# Mutating an antibody Fv against a DUF4258 domain-containing protein

The target was a DUF4258 domain-containing protein from the DPANN group.

Target sequence: MDLEKLKKRLSAYKKEDIIFTTHTKIRALARNMNLEEVRNNIINPEKLVFYREQKAENVDEEKYECYFAYSENHCHEYVLVLNRKIIIVTIIDINRNWQKIIQGLKK

Starting heavy (HC) and light (LC) chains, each numbered sequentially: VH: QVQLVQSGAEVKKPGASVKVSCKASGYIPEFVFMHWVRQAPGQGLEWVGWIFFNAGTTFYAQKFRGRVTMTRDTSISTAYMELSRLRSDDTAVYYCARRELDENGNLQVYWGRGTLVTVSS VL: QAVLTQPPSVSGAPGQRVTISCTGSSSNIGAGFDVHWYQQLPGTAPKLLIYGDDERASGVPDRFSGSKSGTSASLAITGLQAEDEADYYCQSYDSSTYEDVFGGGTQLTVL

Structure prediction before any mutation:
């Protein structure tokens, strides 16, 4: 239920609302991650399979650790700060069985 | 123990569609990939695609895009594969395969017994 | 045809060792993706035998072993028994297509 609510919220943003920090832009490019692909995954979030809420710095912000699945062995992890825009503060390309990471988080 | 019960054999004419079901017994964990794999008579295994059971996310092999749709109903623990515009070379046994990690992080794969789909005029 | 290449058949006498090769490419096995092995007895669904290159599935005897090097993987069966007569498939993931990929299968005959 909460997953579908987050998907609806993400799809209400436009591509121009998706902001990379300088740090995350450099890290994404160093890992050969396509920034347009990242924007598309966020606003068309059919690949979103799991999220975990994190504590945001400001009361008017929400912070989510989100997992976008390409397969059992491949996903993108983004940490998103939602307000009027979405700021991407972490980008990770996971090329292994990512469910072990999530399984550990729930323990 | 996990059991996957598939719908019965189907005979179809070219141009028709078929929808195969795969019902899981018992509890379904949060991170279950339901794969569909087919096997034509005397041939090897061919991957069709997967559905991530909890979120309903799908991904299909290129060969089947535009003709296959995978869905699920979480209230009855059932996955579905629908293949449209059938032709004779779609004749195969269609397996569902449930892939998941157990509580120790070990891969578990459970297979249905298969559903024979015969396409003939 | 199959993305991963396996010999179509292998044979061995009871008690012998056989190996089944599985050759992929730089976008699948060569990229480090796991190789799984399935056993398919005549008239039955496949069954997981080896996962994660070299881990035995529950109930699989230790005479079955897996390995991976470069773009290839191998299934070894020692102490061959009549009940090992089956088809064997390797499977991996291809990062260029995002698809699961199977080998063409190997028919093991126990003489």
């Amino acid at each position: 239920m909460d997953l579908e609510k987050l998907k609806k919220r993400l799809s209400a943003y436009k591509k121009e609302d998706i902001i990379f920090t300088t740090h995350t832009k450099i890290r994404a490019l160093a890992r050969n991650m396509n920034l347009e692909e990242v924007r598309n995954n966020i606003i068309n979030p059919e690949k979103l399979v799991f999220y975990r809420e994190q504590k945001a710095e400001n009361v008017d912000e929400e912070k989510y650790e989100c997992y976008f699945a390409y397969s059992e062995n491949h996903c993108h992890e983004y940490v998103l700060v939602l307000n009027r825009k979405i700021i991407i503060v972490t980008i990770i390309d996971i090329n292994r069985n990512w469910q072990k990471i999530i399984q550990g988080l729930k323990k | 123990q996990v059991q996957l019960v598939q719908s019965g054999a189907e005979v179809k004419k070219p141009g028709a569609s078929v929808k195969v079901s795969c019902k899981a017994s018992g509890y379904i964990p949060e991170f279950v990939f339901m794969h569909w794999v087919r096997q034509a008579p005397g041939q090897g295994l061919e991957w069709v695609g997967w559905i991530f059971f909890n979120a309903g996310t799908t991904f299909y092999a290129q060969k089947f895009r535009g003709r296959v749709t995978m869905t699920r109903d979480t209230s009855i623990s059932t996955a579905y594969m629908e293949l449209s515009r059938l032709r004779s070379d779609d004749t195969a046994v269609y397996y569902c395969a449930r892939r998941e990690l157990d509580e120790n992080g070990n891969l578990q794969v459970y297979w249905g017994r298969g559903t024979l789909v015969t396409v003939s005029s | 045809q199959a993305v991963l290449t396996q010999p179509p058949s292998v044979s061995g006498a009871p008690g012998q060792r056989v190996t089944i090769s599985c050759t992929g490419s730089s976008s699948n096995i060569g990229a480090g993706f796991d190789v799984h092995w399935y056993q398919q007895l005549p008239g039955t669904a496949p069954k997981l035998l080896i996962y994660g290159d070299d881990e035995r599935a529950s109930g699989v005897p230790d005479r079955f072993s897996g390995s991976k090097s470069g773009t290839s993987a191998s299934l070894a069966i020692t102490g061959l028994q009549a009940e090992d007569e089956a088809d064997y498939y390797c499977q991996s993931y291809d990062s260029s297509t995002y698809e699961d990929v199977f080998g063409g299968g190997t028919q093991l005959t126990v003489l």

All structures and binding effects here came from computation rather than experiment.

## Round 1: HC Leu101 to Trp

HC Leu101, in CDR-H3, rested against target Asn97, Gln99 and Lys100. With Trp there, predicted affinity was essentially unchanged, and the starting design remained the baseline. Trp kept only the Asn97 contact, and the backbone of HC Asp102 lost its hydrogen bond to target Gln103.

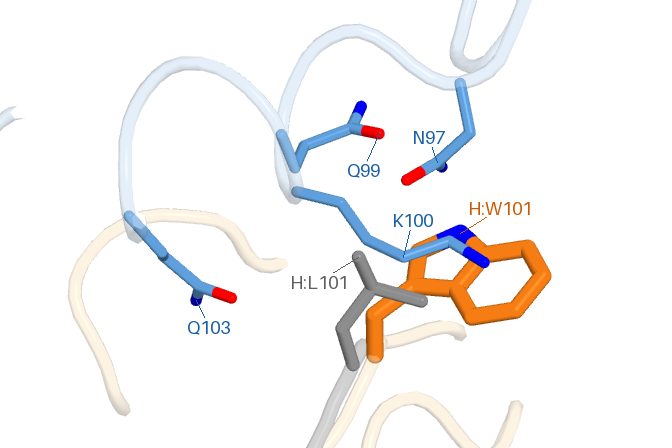
HC Leu101 (gray) to Trp (orange), with target Asn97, Gln99, Lys100 and Gln103 (blue). Each close-up shows one of several predicted models, with close polar atoms joined by dashes; a bond that most other predictions lack is treated as absent in the text.

## Round 2: HC Glu30 to Ser

In CDR-H1, HC Glu30 formed a salt bridge with target Lys106. Ser was predicted to impair binding and was dropped. The short, neutral side chain made no lasting target contact, and losing the charge pair probably outweighed a new hydrogen bond between LC Tyr98 and target Glu37.

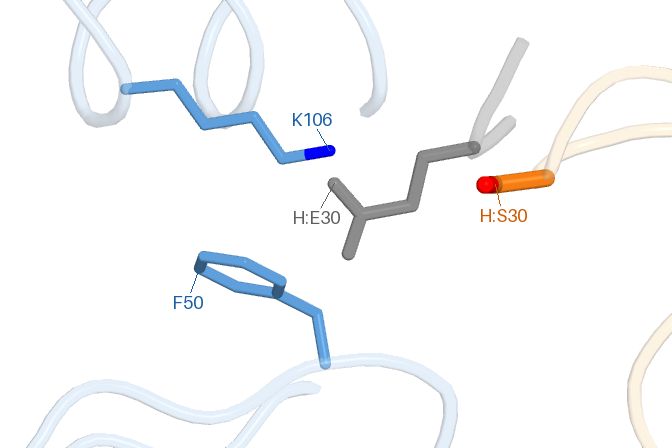
HC Glu30 to Ser, with target Phe50 and Lys106.

## Round 3: HC Phe52 to His

HC Phe52, in CDR-H2, lay against target Val49. Predicted affinity increased with His, and this variant became the baseline. His still touched Val49, while HC Trp50 lost contact with target Tyr70. A smaller, more polar ring may have suited the site, but the contacts did not explain the gain.

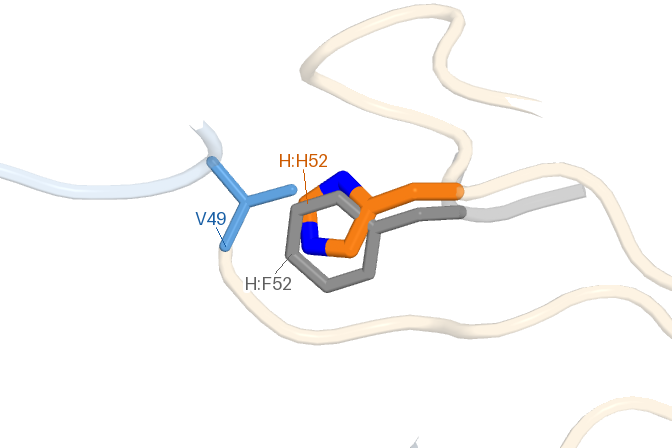
HC Phe52 to His, beside target Val49.

## Round 4: HC Phe33 to Arg and HC Asn104 to Asp

HC Phe33, in CDR-H1, nestled among target Ser71, Glu72, Trp98 and Gln99, whereas HC Asn104, in CDR-H3, had no consistent target partner. The pair was expected to reduce affinity sharply and was discarded. The antibody could no longer be placed reliably on the target. Losing the aromatic ring was a plausible cause, although neither mutation was tested alone.

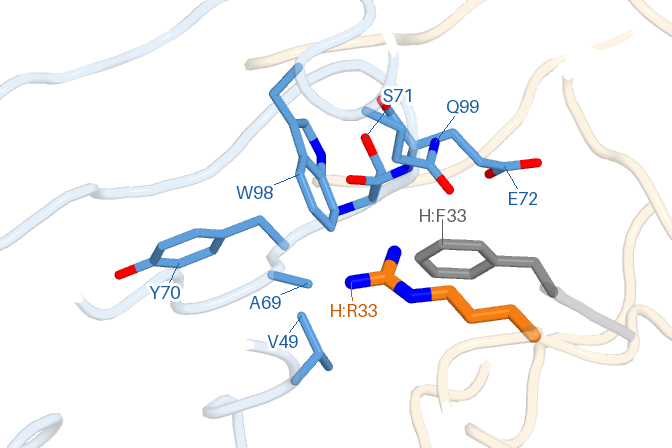
HC Phe33 to Arg, overlaid on the earlier pose, with target residues including Ser71, Glu72, Trp98 and Gln99.

## Round 5: HC Ala55 to Val

HC Ala55, in CDR-H2, touched target Val49 and hydrogen-bonded through its backbone to target Lys7. Predicted affinity decreased steeply with Val, so Ala stayed. Val reached target Leu3 as well as Val49, but the Lys7 bond disappeared and HC Glu30 parted from target Phe50. The branched side chain may have pushed the loop out of position.

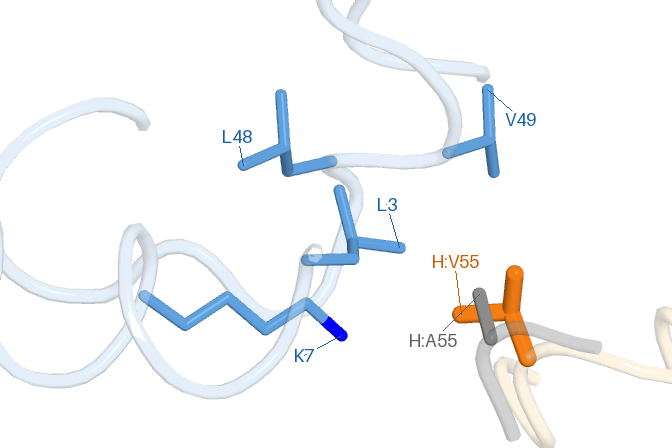
HC Ala55 to Val, with target Leu3, Lys7, Leu48 and Val49.

## Round 6: HC Phe33 to His and HC Asn104 to Thr

The baseline still had HC Phe33 against target Ser71, Glu72, Trp98 and Gln99, and HC Asn104 without a regular partner. These mutations were predicted to impair binding severely and were not kept. Again, no dependable binding geometry emerged. Both pairs had removed Phe33, suggesting that its hydrophobic ring mattered, but a role for Asn104 could not be excluded.

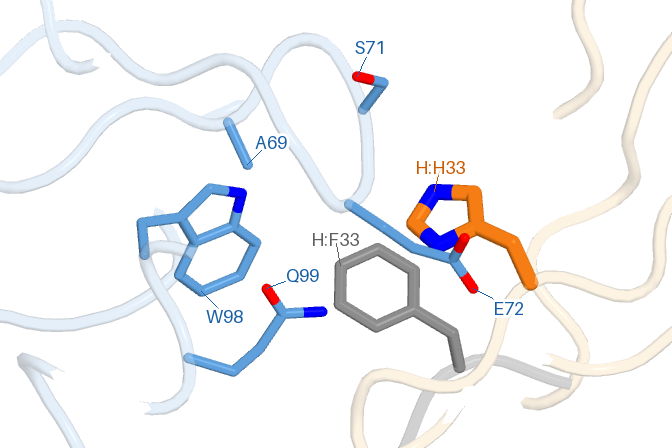
HC Phe33 to His, with target Ala69, Ser71, Glu72, Trp98 and Gln99.

## Round 7: HC Gly105 to Asn and LC Tyr98 to Arg

HC Gly105, in CDR-H3, grazed target Lys100 and Gln103, and LC Tyr98, in CDR-L3, leaned on target Tyr70 and His74. Predicted affinity held about level, leaving the baseline in place.

Asn settled against Lys100, while Arg kept Tyr70 and formed a salt bridge with target Glu37. Losses elsewhere may have offset these gains: HC Glu30, Phe33 and Asp102 gave up interactions with target Phe50, Gln99 and Gln103, respectively.

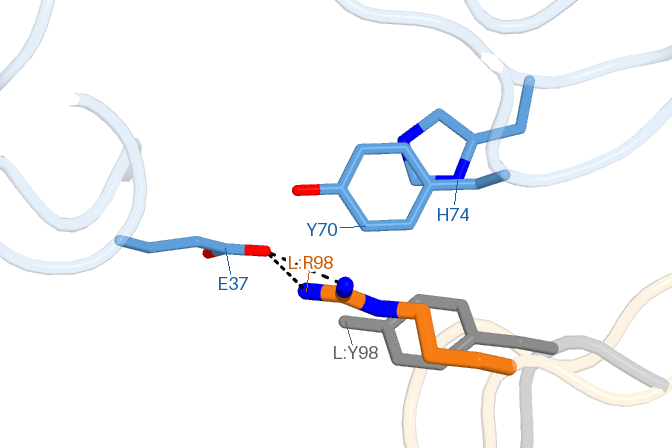
LC Tyr98 to Arg, with target Glu37, Tyr70 and His74.

## Round 8: LC Tyr93 to Gln

LC Tyr93, in CDR-L3, contacted target Ser71 and His74, with a hydrogen bond to the latter. Gln was expected to leave affinity much the same and was not adopted. It hydrogen-bonded to Ser71 instead, which perhaps compensated for the missing ring.

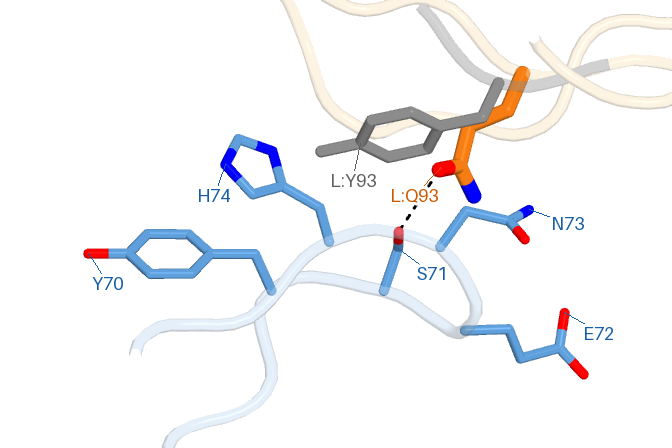
LC Tyr93 to Gln, with target Tyr70 through His74.

## Round 9: LC Asp34 to Glu and LC Tyr93 to His

LC Asp34, in CDR-L1, brushed target Asn73 and Asn97, while LC Tyr93 still engaged target Ser71 and His74. Together, the mutations were predicted to improve binding, and both entered the baseline.

Glu only skimmed Asn97, whereas His hydrogen-bonded to Ser71 and lay against Asn73. A compact polar ring could plausibly supply both the bond seen with Gln and additional packing, but its effect was not separated from that of Glu.

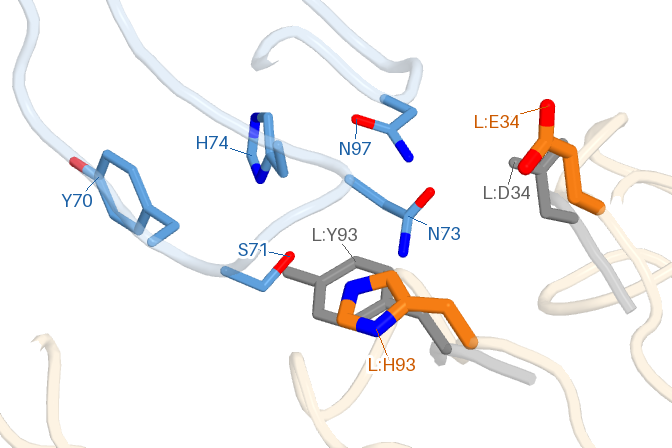
LC Asp34 to Glu and LC Tyr93 to His, with target Tyr70, Ser71, Asn73, His74 and Asn97.

## Round 10: HC Trp50 to Lys

HC Trp50, in CDR-H2, sat against target Ser71. Lys brought a large decrease in predicted affinity and was rejected. The modelled complex was too uncertain to assign contacts. A flexible, charged chain probably could not replace the broad, rigid indole.

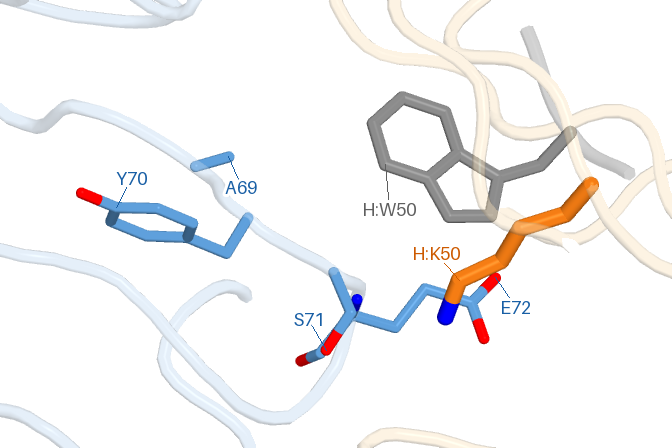
HC Trp50 to Lys, with target Ala69 through Glu72.

## Round 11: HC Phe59 to Ile

HC Phe59, also in CDR-H2, made only glancing contact with target Tyr70. Ile was expected to reduce affinity greatly, so Phe was retained.

Ile lightly touched target Lys47 and Tyr70. HC Trp50 gained contact with target Ala69 and Tyr70, and HC Leu101 with target Asn97, while LC His93 lost target Asn73. These shifts did not readily account for so large a penalty.

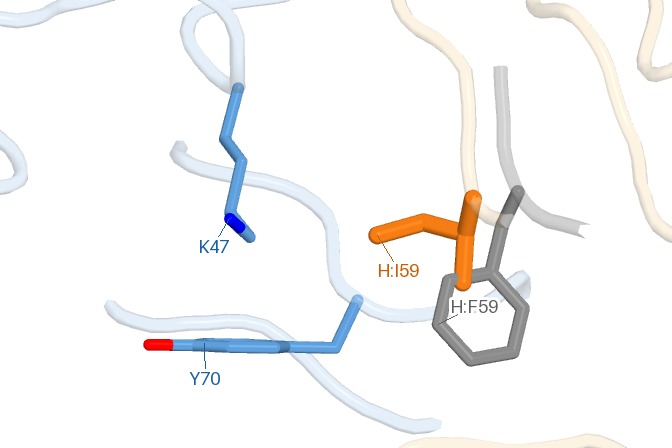
HC Phe59 to Ile, with target Lys47 and Tyr70.

## Round 12: HC Glu103 to Ser

HC Glu103, in CDR-H3, scarcely reached target Gln103. Predicted affinity hardly moved with Ser, and the baseline stood. Ser made only marginal contact with target Gln103 and Lys107, consistent with a peripheral position.

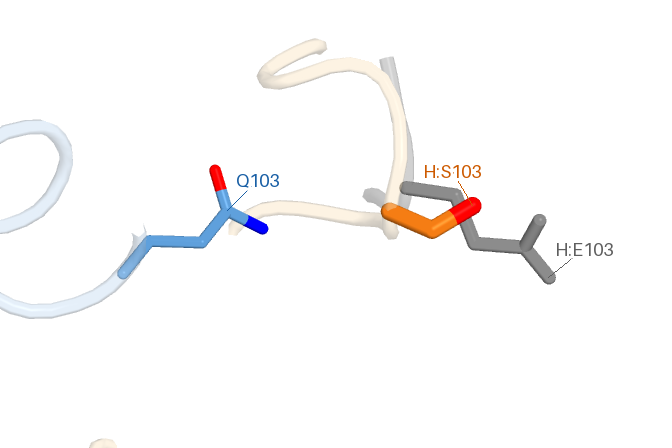
HC Glu103 to Ser, near target Gln103.

## Round 13: HC Thr57 to Ile

In CDR-H2, HC Thr57 hydrogen-bonded to the backbone of target Glu46. Ile was predicted to impair binding badly and was set aside. It yielded no trustworthy bound arrangement. Ile is branched like Thr but larger and without a hydroxyl, so losing the hydrogen bond was a likely cause.

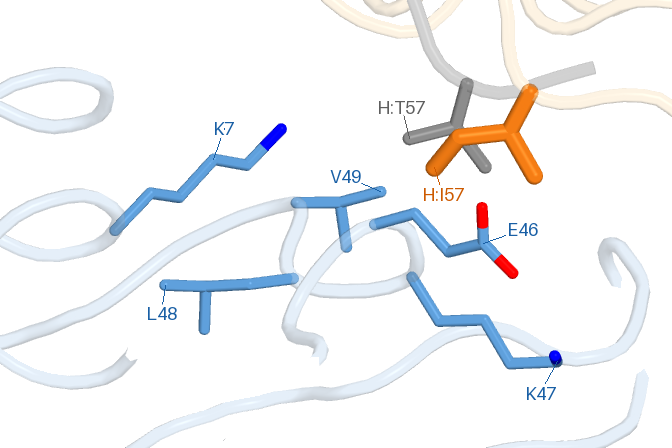
HC Thr57 to Ile, with target Lys7 and Glu46 through Val49.

## Round 14: HC Phe31 to Ser

In the baseline, HC Phe31 of CDR-H1 pressed against target Phe50, Ile102 and Lys106. Ser was expected to enhance affinity and was carried forward.

It kept Ile102 and hydrogen-bonded to target Gln99, while HC Phe33 gained contact with target Ala69. The small polar residue may have let the loop seat better, outweighing the loss of the HC Glu30 salt bridge to Lys106 and the HC Asp102 backbone bond to target Gln103.

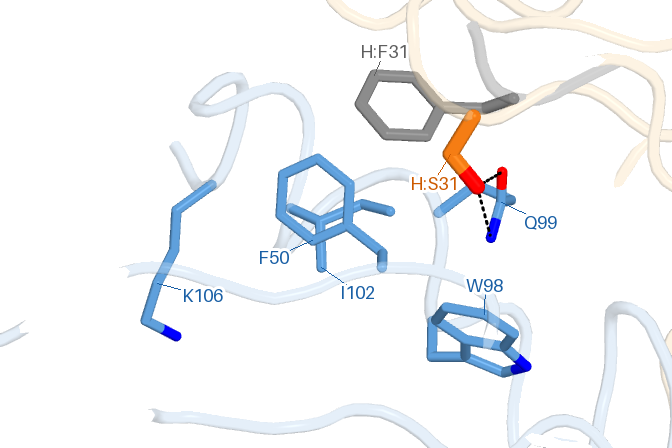
HC Phe31 to Ser, with target Phe50, Trp98, Gln99, Ile102 and Lys106.

## Round 15: HC His52 to Phe

HC His52 rested on target Val49, and this mutation restored the original residue. Predicted affinity decreased markedly, so His remained.

Phe also touched Val49. The salt bridge and backbone bond lost in round 14 returned, and HC Thr57 met target Lys47. However, HC Ser31 lost target Gln99 and Ile102, and HC Glu30 lost target Phe50. His52 may therefore have helped CDR-H1 adopt the arrangement that suited Ser31.

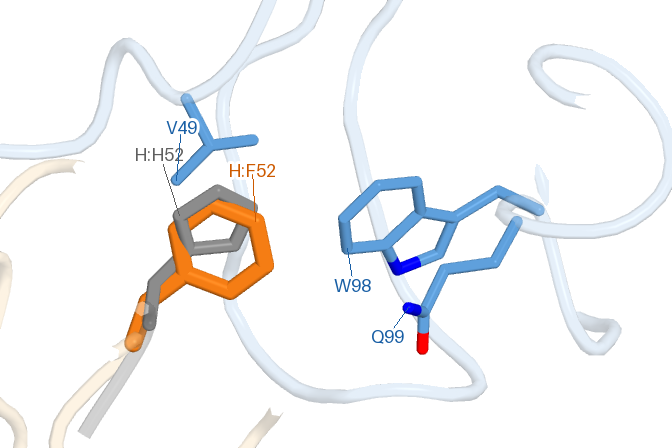
HC His52 to Phe, with target Val49, Trp98 and Gln99.

## The resulting design

The best design, from round 14, combined HC Phe31 to Ser, HC Phe52 to His, LC Asp34 to Glu and LC Tyr93 to His. Its predicted affinity was far higher than at the start, and its interface was modelled with confidence.

Final sequences: VH: QVQLVQSGAEVKKPGASVKVSCKASGYIPESVFMHWVRQAPGQGLEWVGWIHFNAGTTFYAQKFRGRVTMTRDTSISTAYMELSRLRSDDTAVYYCARRELDENGNLQVYWGRGTLVTVSS VL: QAVLTQPPSVSGAPGQRVTISCTGSSSNIGAGFEVHWYQQLPGTAPKLLIYGDDERASGVPDRFSGSKSGTSASLAITGLQAEDEADYYCQSHDSSTYEDVFGGGTQLTVL

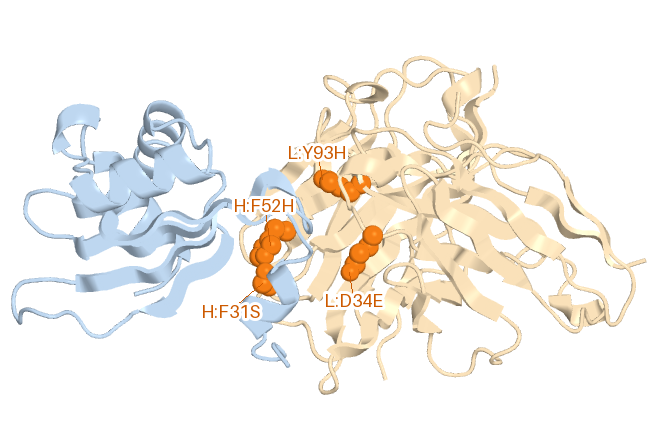
The final complex, with the target in pale blue, the antibody in pale orange and the mutated side chains as orange spheres.

## What this target wanted from a binder

Around target Ser71, Glu72 and Trp98, the predictions favored keeping the aromatic HC Phe33 and Trp50, alongside HC His35 and Arg99, which gave Glu72 a hydrogen bond and a salt bridge but were never varied. Near target Val49 and Glu46, they favored a polar ring at HC 52, a small residue at HC 55 and the hydrogen-bonding Thr at HC 57. They also preferred a small polar side chain at HC 31, facing target Gln99, and LC His93, facing target Ser71 and Asn73, in combination with LC Glu34.

The mutations tried at HC 101, 103 and 105 and LC 98 made little predicted difference. The predictions argued against Ser at HC 30 while Glu held its salt bridge, Lys at HC 50, Val at HC 55, Ile at HC 57 or 59, and the paired replacements of HC Phe33 and Asn104. As HC Phe59 showed, a residue with little target contact could still be costly to replace.